# Shaping a minibinder against actin-depolymerizing factor 2

A methionine on a helix of actin-depolymerizing factor 2 offers a binder a flexible, nonpolar side chain to rest against. An isoleucine follows it, arginines lie on either side, and nearby loops supply a second methionine and a lysine. The binder studied here is a helical minibinder of 86 residues. Every complex is a computed model, and every outcome is a prediction from those models rather than a measurement.

Target sequence: MANAASGMAVHDDCKLKFMELKAKRTFRTIVYKIEDKQVIVEKLGEPEQSYDDFAASLPADDCRYCIYDFDFVTAENCQKSKIFFIAWSPDTAKVRDKMIYASSKDRFKRELDGIQVELQATDPTEMGLDVFKSRTN

Starting binder: GPAANLSPAEREALRRRIVELYRALPRDDQRRLLRVLRASADERDSSDQVYARLAAEGPGSEGVALAALDMEEFGDTREVVRALEQ

Predicted complex (target, then binder):
């Protein structure tokens, strides 16, 4: 029996925007934030958003969950994409926030059907383009 | 601070919610949370120190995280321990 005590709430937009990204490729990125005990969509990145702009937009001392729709070329020279889930948890974030995001992550991911790769990042080098590319095969 | 701004009714509602969250936790999480809170009350830990103890105990359920948020808002760790032990 579900009630207010059963888990971190997830705003409906979280799933709706993810499904839109997956089905229509309308966003390069989705940035999620936990606010007032609820996961919400904080920001949406246009398909033309550069990786550098996305990475620069992440807070240096706060946690986030992110979706990144990563385009790449395979060794066989085929164009492909993969949907990355990034758990952004910088070392300078409050322990409170790191604990809350870590505890909520698995249930939140279950709301987002179709994640293909998961990254855990404590600084930008752990989610660089080289890391993305290394996880495509 | 934030705890000082609660009306008596809000404070009682928050206490009830903390007890509710606790009772819904798996048994192992209940024991872990109460152990941490007892130690924190004895040591007079700050909110950050309470979270550090919880994190050191390893992954807990989302319910532990929600309870910890309410406990931080409530602000009196000793009173929380007494409520949970009843």
């Amino acid at each position: 029996m579900a009630n207010a005590a059963s888990g971190m709430a997830v705003h409906d937009d979280c799933k709706l925007k993810f499904m839109e990204l997956k089905a229509k490729r309308t966003f390069r990125t989705i940035v999620y934030k936990i606010e007032d005990k609820q996961v919400i969509v904080e920001k949406l990145g246009e398909p033309e958003q550069s990786y550098d702009d996305f990475a620069a937009s992440l807070p240096a001392d706060d946690c986030r969950y992110c979706i990144y729709d990563f385009d790449f070329v395979t060794a066989e020279n085929c164009q492909k994409s993969k949907i990355f889930f990034i758990a952004w948890s910088p070392d300078t974030a409050k322990v409170r926030d790191k604990m809350i995001y870590a505890s909520s992550k698995d249930r939140f991911k279950r709301e987002l059907d179709g994640i293909q790769v998961e990254l855990q990042a404590t600084d930008p080098t752990e989610m660089g383009l080289d890391v993305f590319k290394s996880r495509t095969n | 601070g934030p705890a000082a701004n609660l009306s008596p009714a809000e404070r009682e509602a928050l206490r009830r919610r903390i007890v509710e969250l606790y009772r819904a936790l798996p048994r192992d999480d209940q024991r872990r949370l109460l152990r941490v809170l007892r130690a924190s009350a004895d040591e007079r830990d700050s909110s950050d120190q309470v979270y550090a103890r919880l994190a050191a105990e390893g992954p807990g359920s989302e319910g532990v995280a929600l309870a910890a948020l309410d406990m931080e808002e409530f602000g009196d760790t000793r009173e929380v321990v007494r409520a949970l032990e009843q």

On binder helix 3, Y51 and L54 meet that helical methionine, target M99. Binder helix 4 sets A65 and L69 against target I100, and L66 against target G7 and M8. Its acidic residues E62, D70 and E72 pair with target R107, K37 and R96, respectively.

Each round makes one edit to the binder and compares it with the baseline, the best design so far, which is initially the starting binder.

## Round 1: E62K

E62K is predicted to weaken binding greatly. In the baseline, this helix 4 glutamate lies against target G7, M8, S104 and R107, with a hydrogen bond to the M8 backbone and a salt bridge to R107. The lysine variant cannot be placed reliably, but reversing the charge probably costs both bonds and adds repulsion from the arginine.

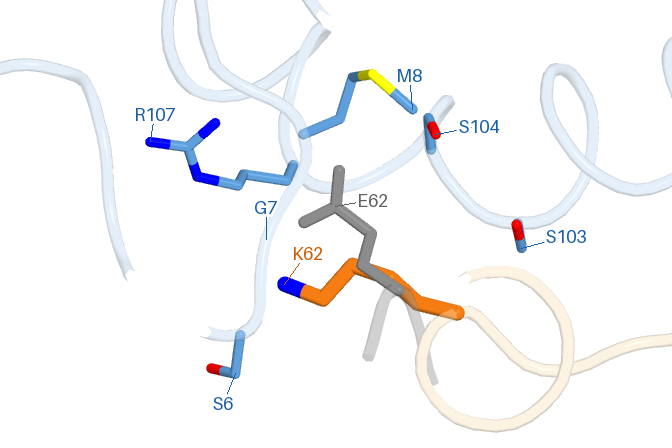
E62K near target G7, M8, S104 and R107, with the old side chain in gray, the new one in orange and target residues in blue. In every panel, a dashed line is a polar contact in that particular model; a bond that most other predictions lack is treated as absent in the text.

## Round 2: A65S

With A65S, predicted affinity is much lower. The alanine's methyl group, on helix 4, touches target I100, while the serine's contacts are uncertain. Even a small hydroxyl may be costly if it must shed water to sit against a hydrocarbon side chain that offers no hydrogen bond.

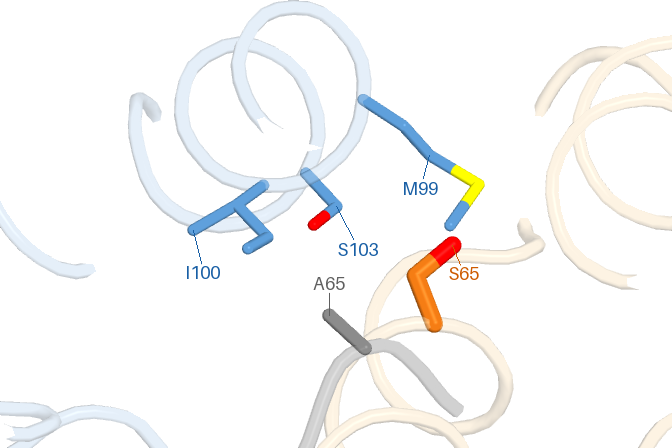
A65S with target M99, I100 and S103.

## Round 3: Y51E

Y51E is predicted to impair binding severely. The tyrosine on helix 3 rests against target R96 and M99, and the variant has no dependable bound arrangement. Glutamate could in principle pair with an arginine, but this position appears to need a broad surface for covering M99.

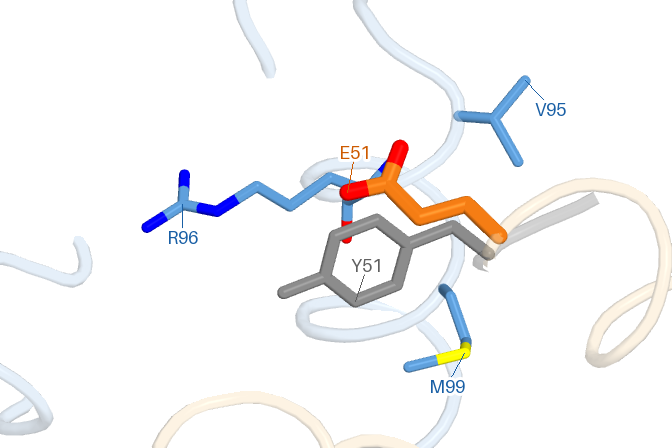
Y51E laid onto the baseline pose, beside target V95, R96 and M99.

## Round 4: L54W

Predicted affinity is far lower for L54W. The helix 3 leucine contacts target M99, whereas the model leaves the tryptophan's placement unresolved. Both residues are hydrophobic, so the likely difficulty is shape: a wide, rigid indole may not fit where leucine does.

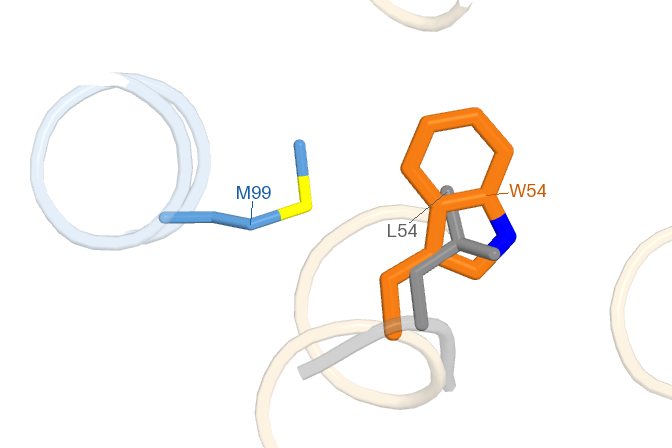
L54W next to target M99.

## Round 5: L69H

L69H is predicted to weaken binding sharply. This helix 4 leucine lies against target K37 and I100; lysine, despite its charged tip, has a hydrocarbon stem suited to such packing. No trustworthy contacts emerge for histidine, whose flat, polar ring is presumably a poor substitute.

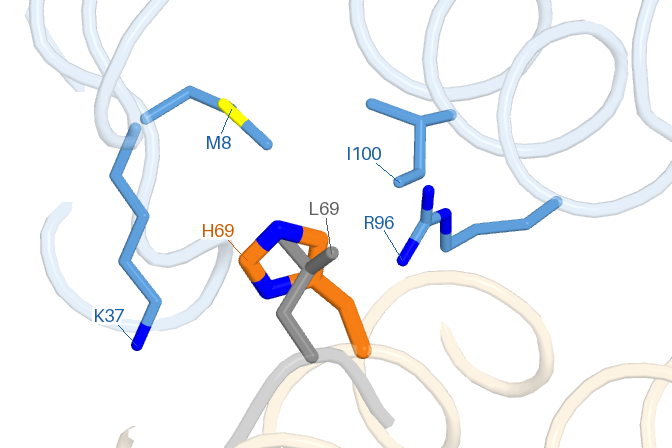
L69H among target M8, K37, R96 and I100.

## Round 6: S61D

For S61D, predicted affinity is lower. The serine sits in a binder loop and only grazes target S103, and the aspartate variant is not docked with confidence. So faint an original contact does not explain the loss.

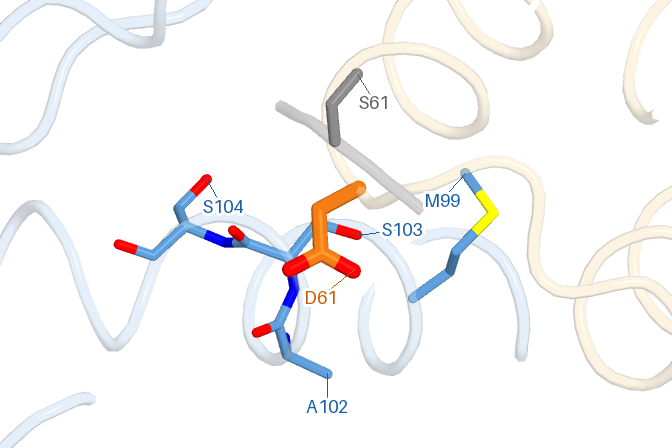
S61D overlaid on the baseline pose, near target M99, A102, S103 and S104.

## Round 7: L69F

L69F is predicted to impair binding greatly. Leucine's contacts with target K37 and I100 give way to an uncertain complex. Since phenylalanine is nonpolar, hydrophobicity alone seems insufficient here, and together with histidine it suggests that a rigid ring fits badly.

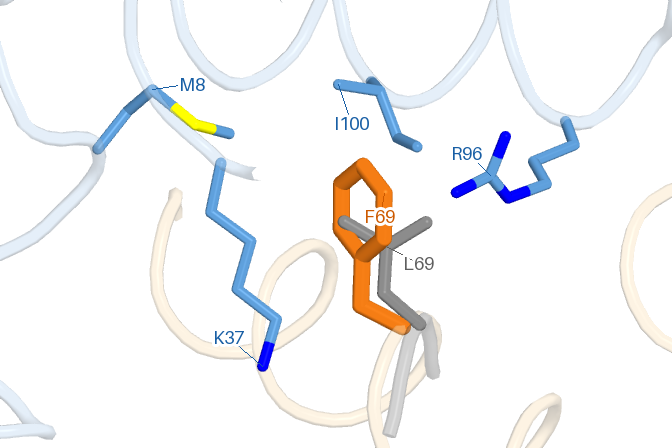
L69F with target M8, K37, R96 and I100.

## Round 8: E72Y

E72Y leaves predicted affinity much lower. The helix 4 glutamate forms a salt bridge with target R96, which neutral tyrosine cannot keep. Aromatic rings can stack on arginine, but the model offers no reliable arrangement in which this one does.

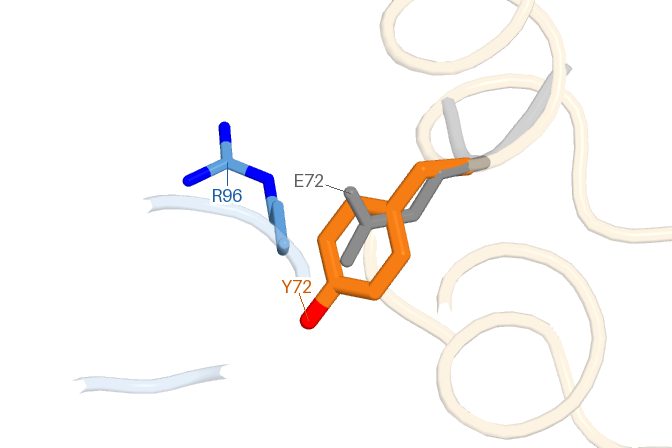
E72Y superimposed on the baseline pose, beside target R96.

## Round 9: Y51D

Y51D is predicted to weaken binding severely. It removes the ring that covers target R96 and M99, and the variant's position on the target is unclear. Aspartate is even shorter than glutamate, and the two results suggest that negative charge cannot replace packing at this position.

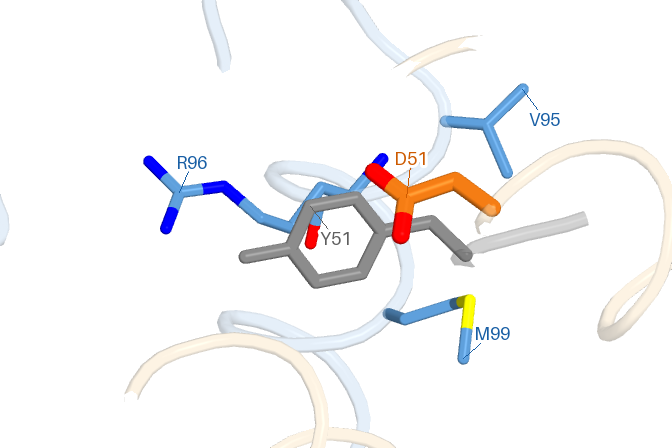
Y51D near target V95, R96 and M99.

## Round 10: L69D

Predicted affinity is far lower with L69D. Leucine touches both K37 and I100 of the target, while aspartate yields no convincing complex. Any attraction to the lysine is probably outweighed by lost packing and the cost of holding a charge against isoleucine.

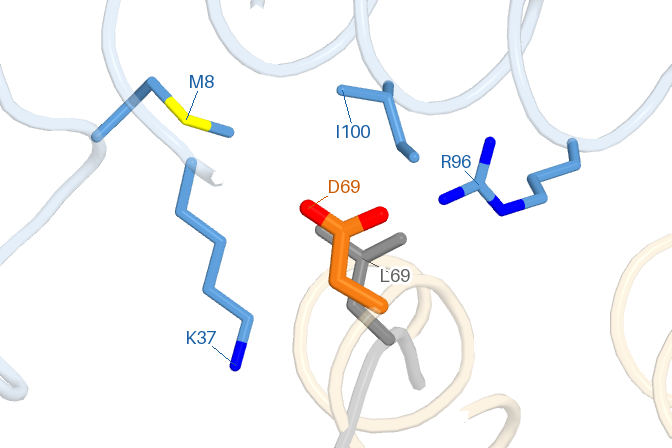
L69D laid onto the baseline pose, with target M8, K37, R96 and I100.

## Round 11: E72W

E72W is predicted to impair binding heavily. The charge that pairs with target R96 is gone again, and no new contacts can be assigned with confidence. Two aromatic replacements point to the value of the salt bridge, although their bulk could also contribute.

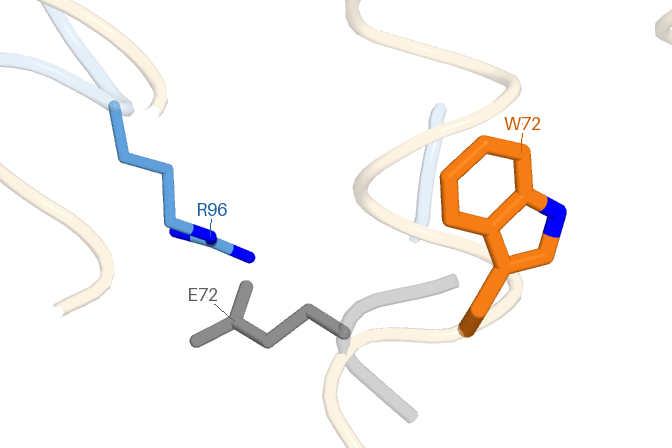
E72W overlaid on the baseline pose, next to target R96.

## Round 12: R17H

R17H is predicted to weaken binding. The arginine on binder helix 1 lies close to target K37, so a mostly neutral histidine might be expected to ease repulsion. The variant has no well-defined placement, however, and the contacts leave the loss unexplained. The starting binder is still the baseline.

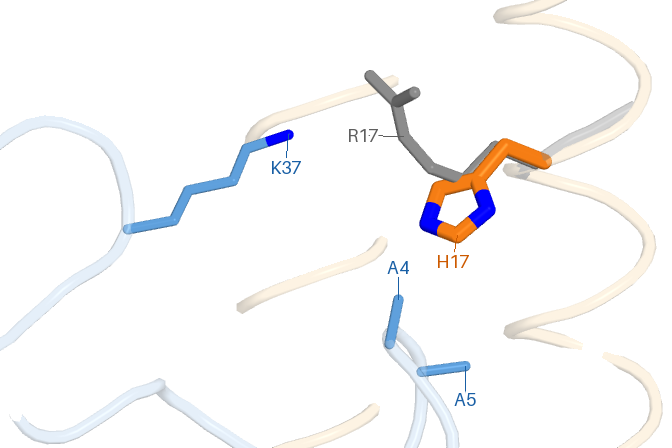
R17H superimposed on the baseline pose, near target A4, A5 and K37.

## Round 13: Y51W

Y51W is predicted to strengthen binding. Tryptophan keeps the tyrosine's contacts with target R96 and M99 and also reaches I100. Its larger ring system probably covers more of the nonpolar face of the target helix. The contrast with binder position 54 shows how differently the same side chain can fare one helical turn away. W51 is carried into the baseline.

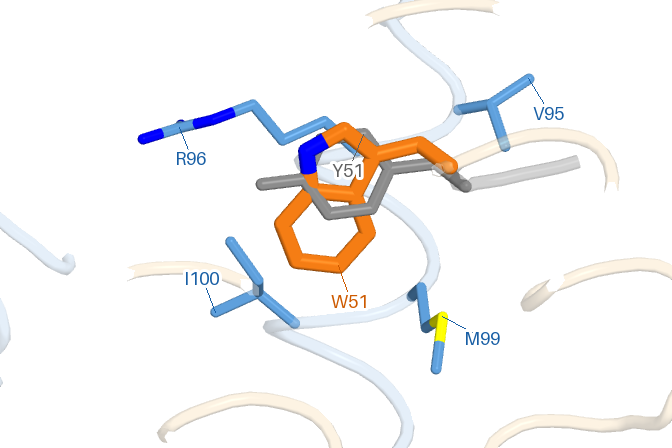
Y51W with target V95, R96, M99 and I100.

## Round 14: W51T

With W51T, predicted affinity is much lower than for the new baseline. Tryptophan spans target R96, M99 and I100, whereas the threonine variant cannot be positioned with any certainty. Threonine is uncharged, so its result suggests that lost ring surface also accounts for part of the losses with the acidic residues here. W51 stays.

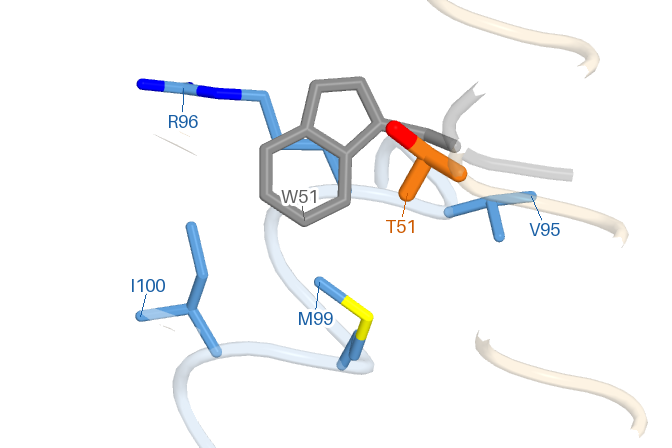
W51T beside target V95, R96, M99 and I100.

## Round 15: G60I

G60I is predicted to improve binding greatly. The glycine, in a binder loop, merely brushes target S103. Isoleucine instead settles against target M99, and binder A55 gains a contact with that methionine too. With binder W51 and L54, they plausibly form a nonpolar cradle around M99. Replacing glycine may also stiffen the loop. I60 joins W51 in the baseline.

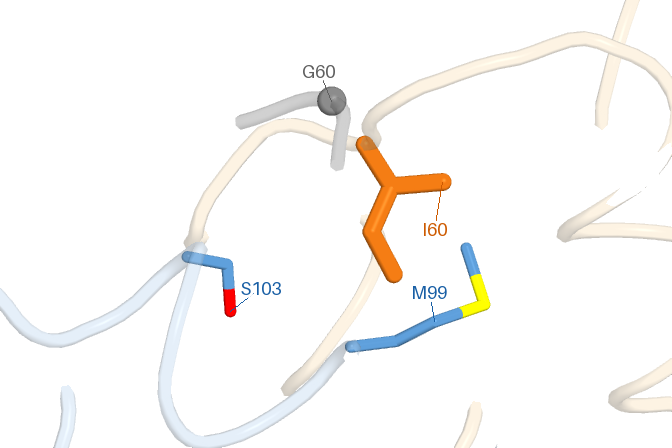
G60I near target M99 and S103.

## Round 16: L69M

Predicted affinity is higher with L69M. Methionine retains the leucine's contacts with target K37 and I100 and extends to target M8. Elsewhere, binder E62 gains a hydrogen bond to target S104 and packing against M8, a contact it also makes in the starting binder. An unbranched, flexible, nonpolar chain can probably follow a space that suits neither rings nor a charge. M69 is kept.

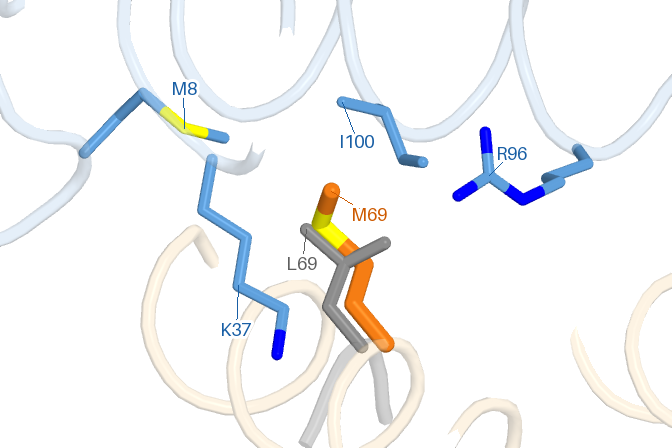
L69M among target M8, K37, R96 and I100.

## The design with Y51W/G60I/L69M

The best design overall carries Y51W/G60I/L69M. Its predicted affinity is far higher than that of the starting binder, and its interface is modelled with confidence.

Final binder: GPAANLSPAEREALRRRIVELYRALPRDDQRRLLRVLRASADERDSSDQVWARLAAEGPISEGVALAAMDMEEFGDTREVVRALEQ

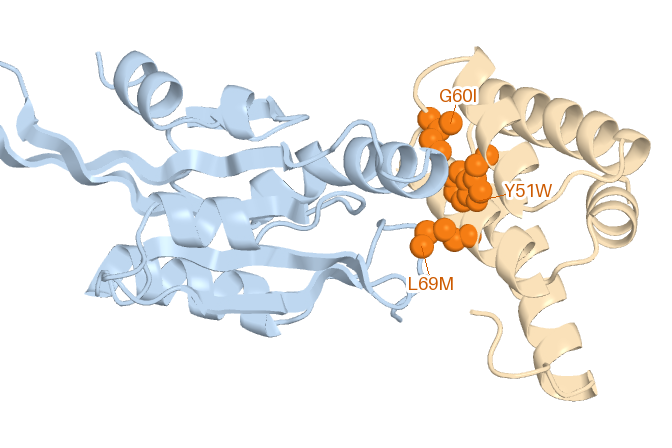
The whole final complex, with the target in pale blue, the binder in pale orange and the side chains of Y51W/G60I/L69M as orange spheres.

## What this target wants from a binder

The predictions favor close nonpolar coverage of target M99 and I100. On the binder, that means a large aromatic at position 51, best tryptophan among those tried, with leucine at 54, alanine at 55 and isoleucine at 60 gathered around M99. At 69 they favor a flexible, nonpolar chain, with methionine reaching from target I100 to M8, where binder L66 also rests.

Around this core, the predictions favor acidic side chains facing the target's positive charges. Binder E62 pairs with target R107 and hydrogen-bonds to S104 and the M8 backbone, while binder E72 pairs with target R96. Binder D70 and E73 both pair with target K37 in the final model, though neither is tested by an edit.

The predictions disfavor small or acidic residues at binder position 51, tryptophan at 54, rings or a negative charge at 69, serine in place of alanine at 65, charge reversal at 62 and aromatics at 72. They also prefer R17 to histidine and S61 to aspartate, for reasons the contacts do not reveal.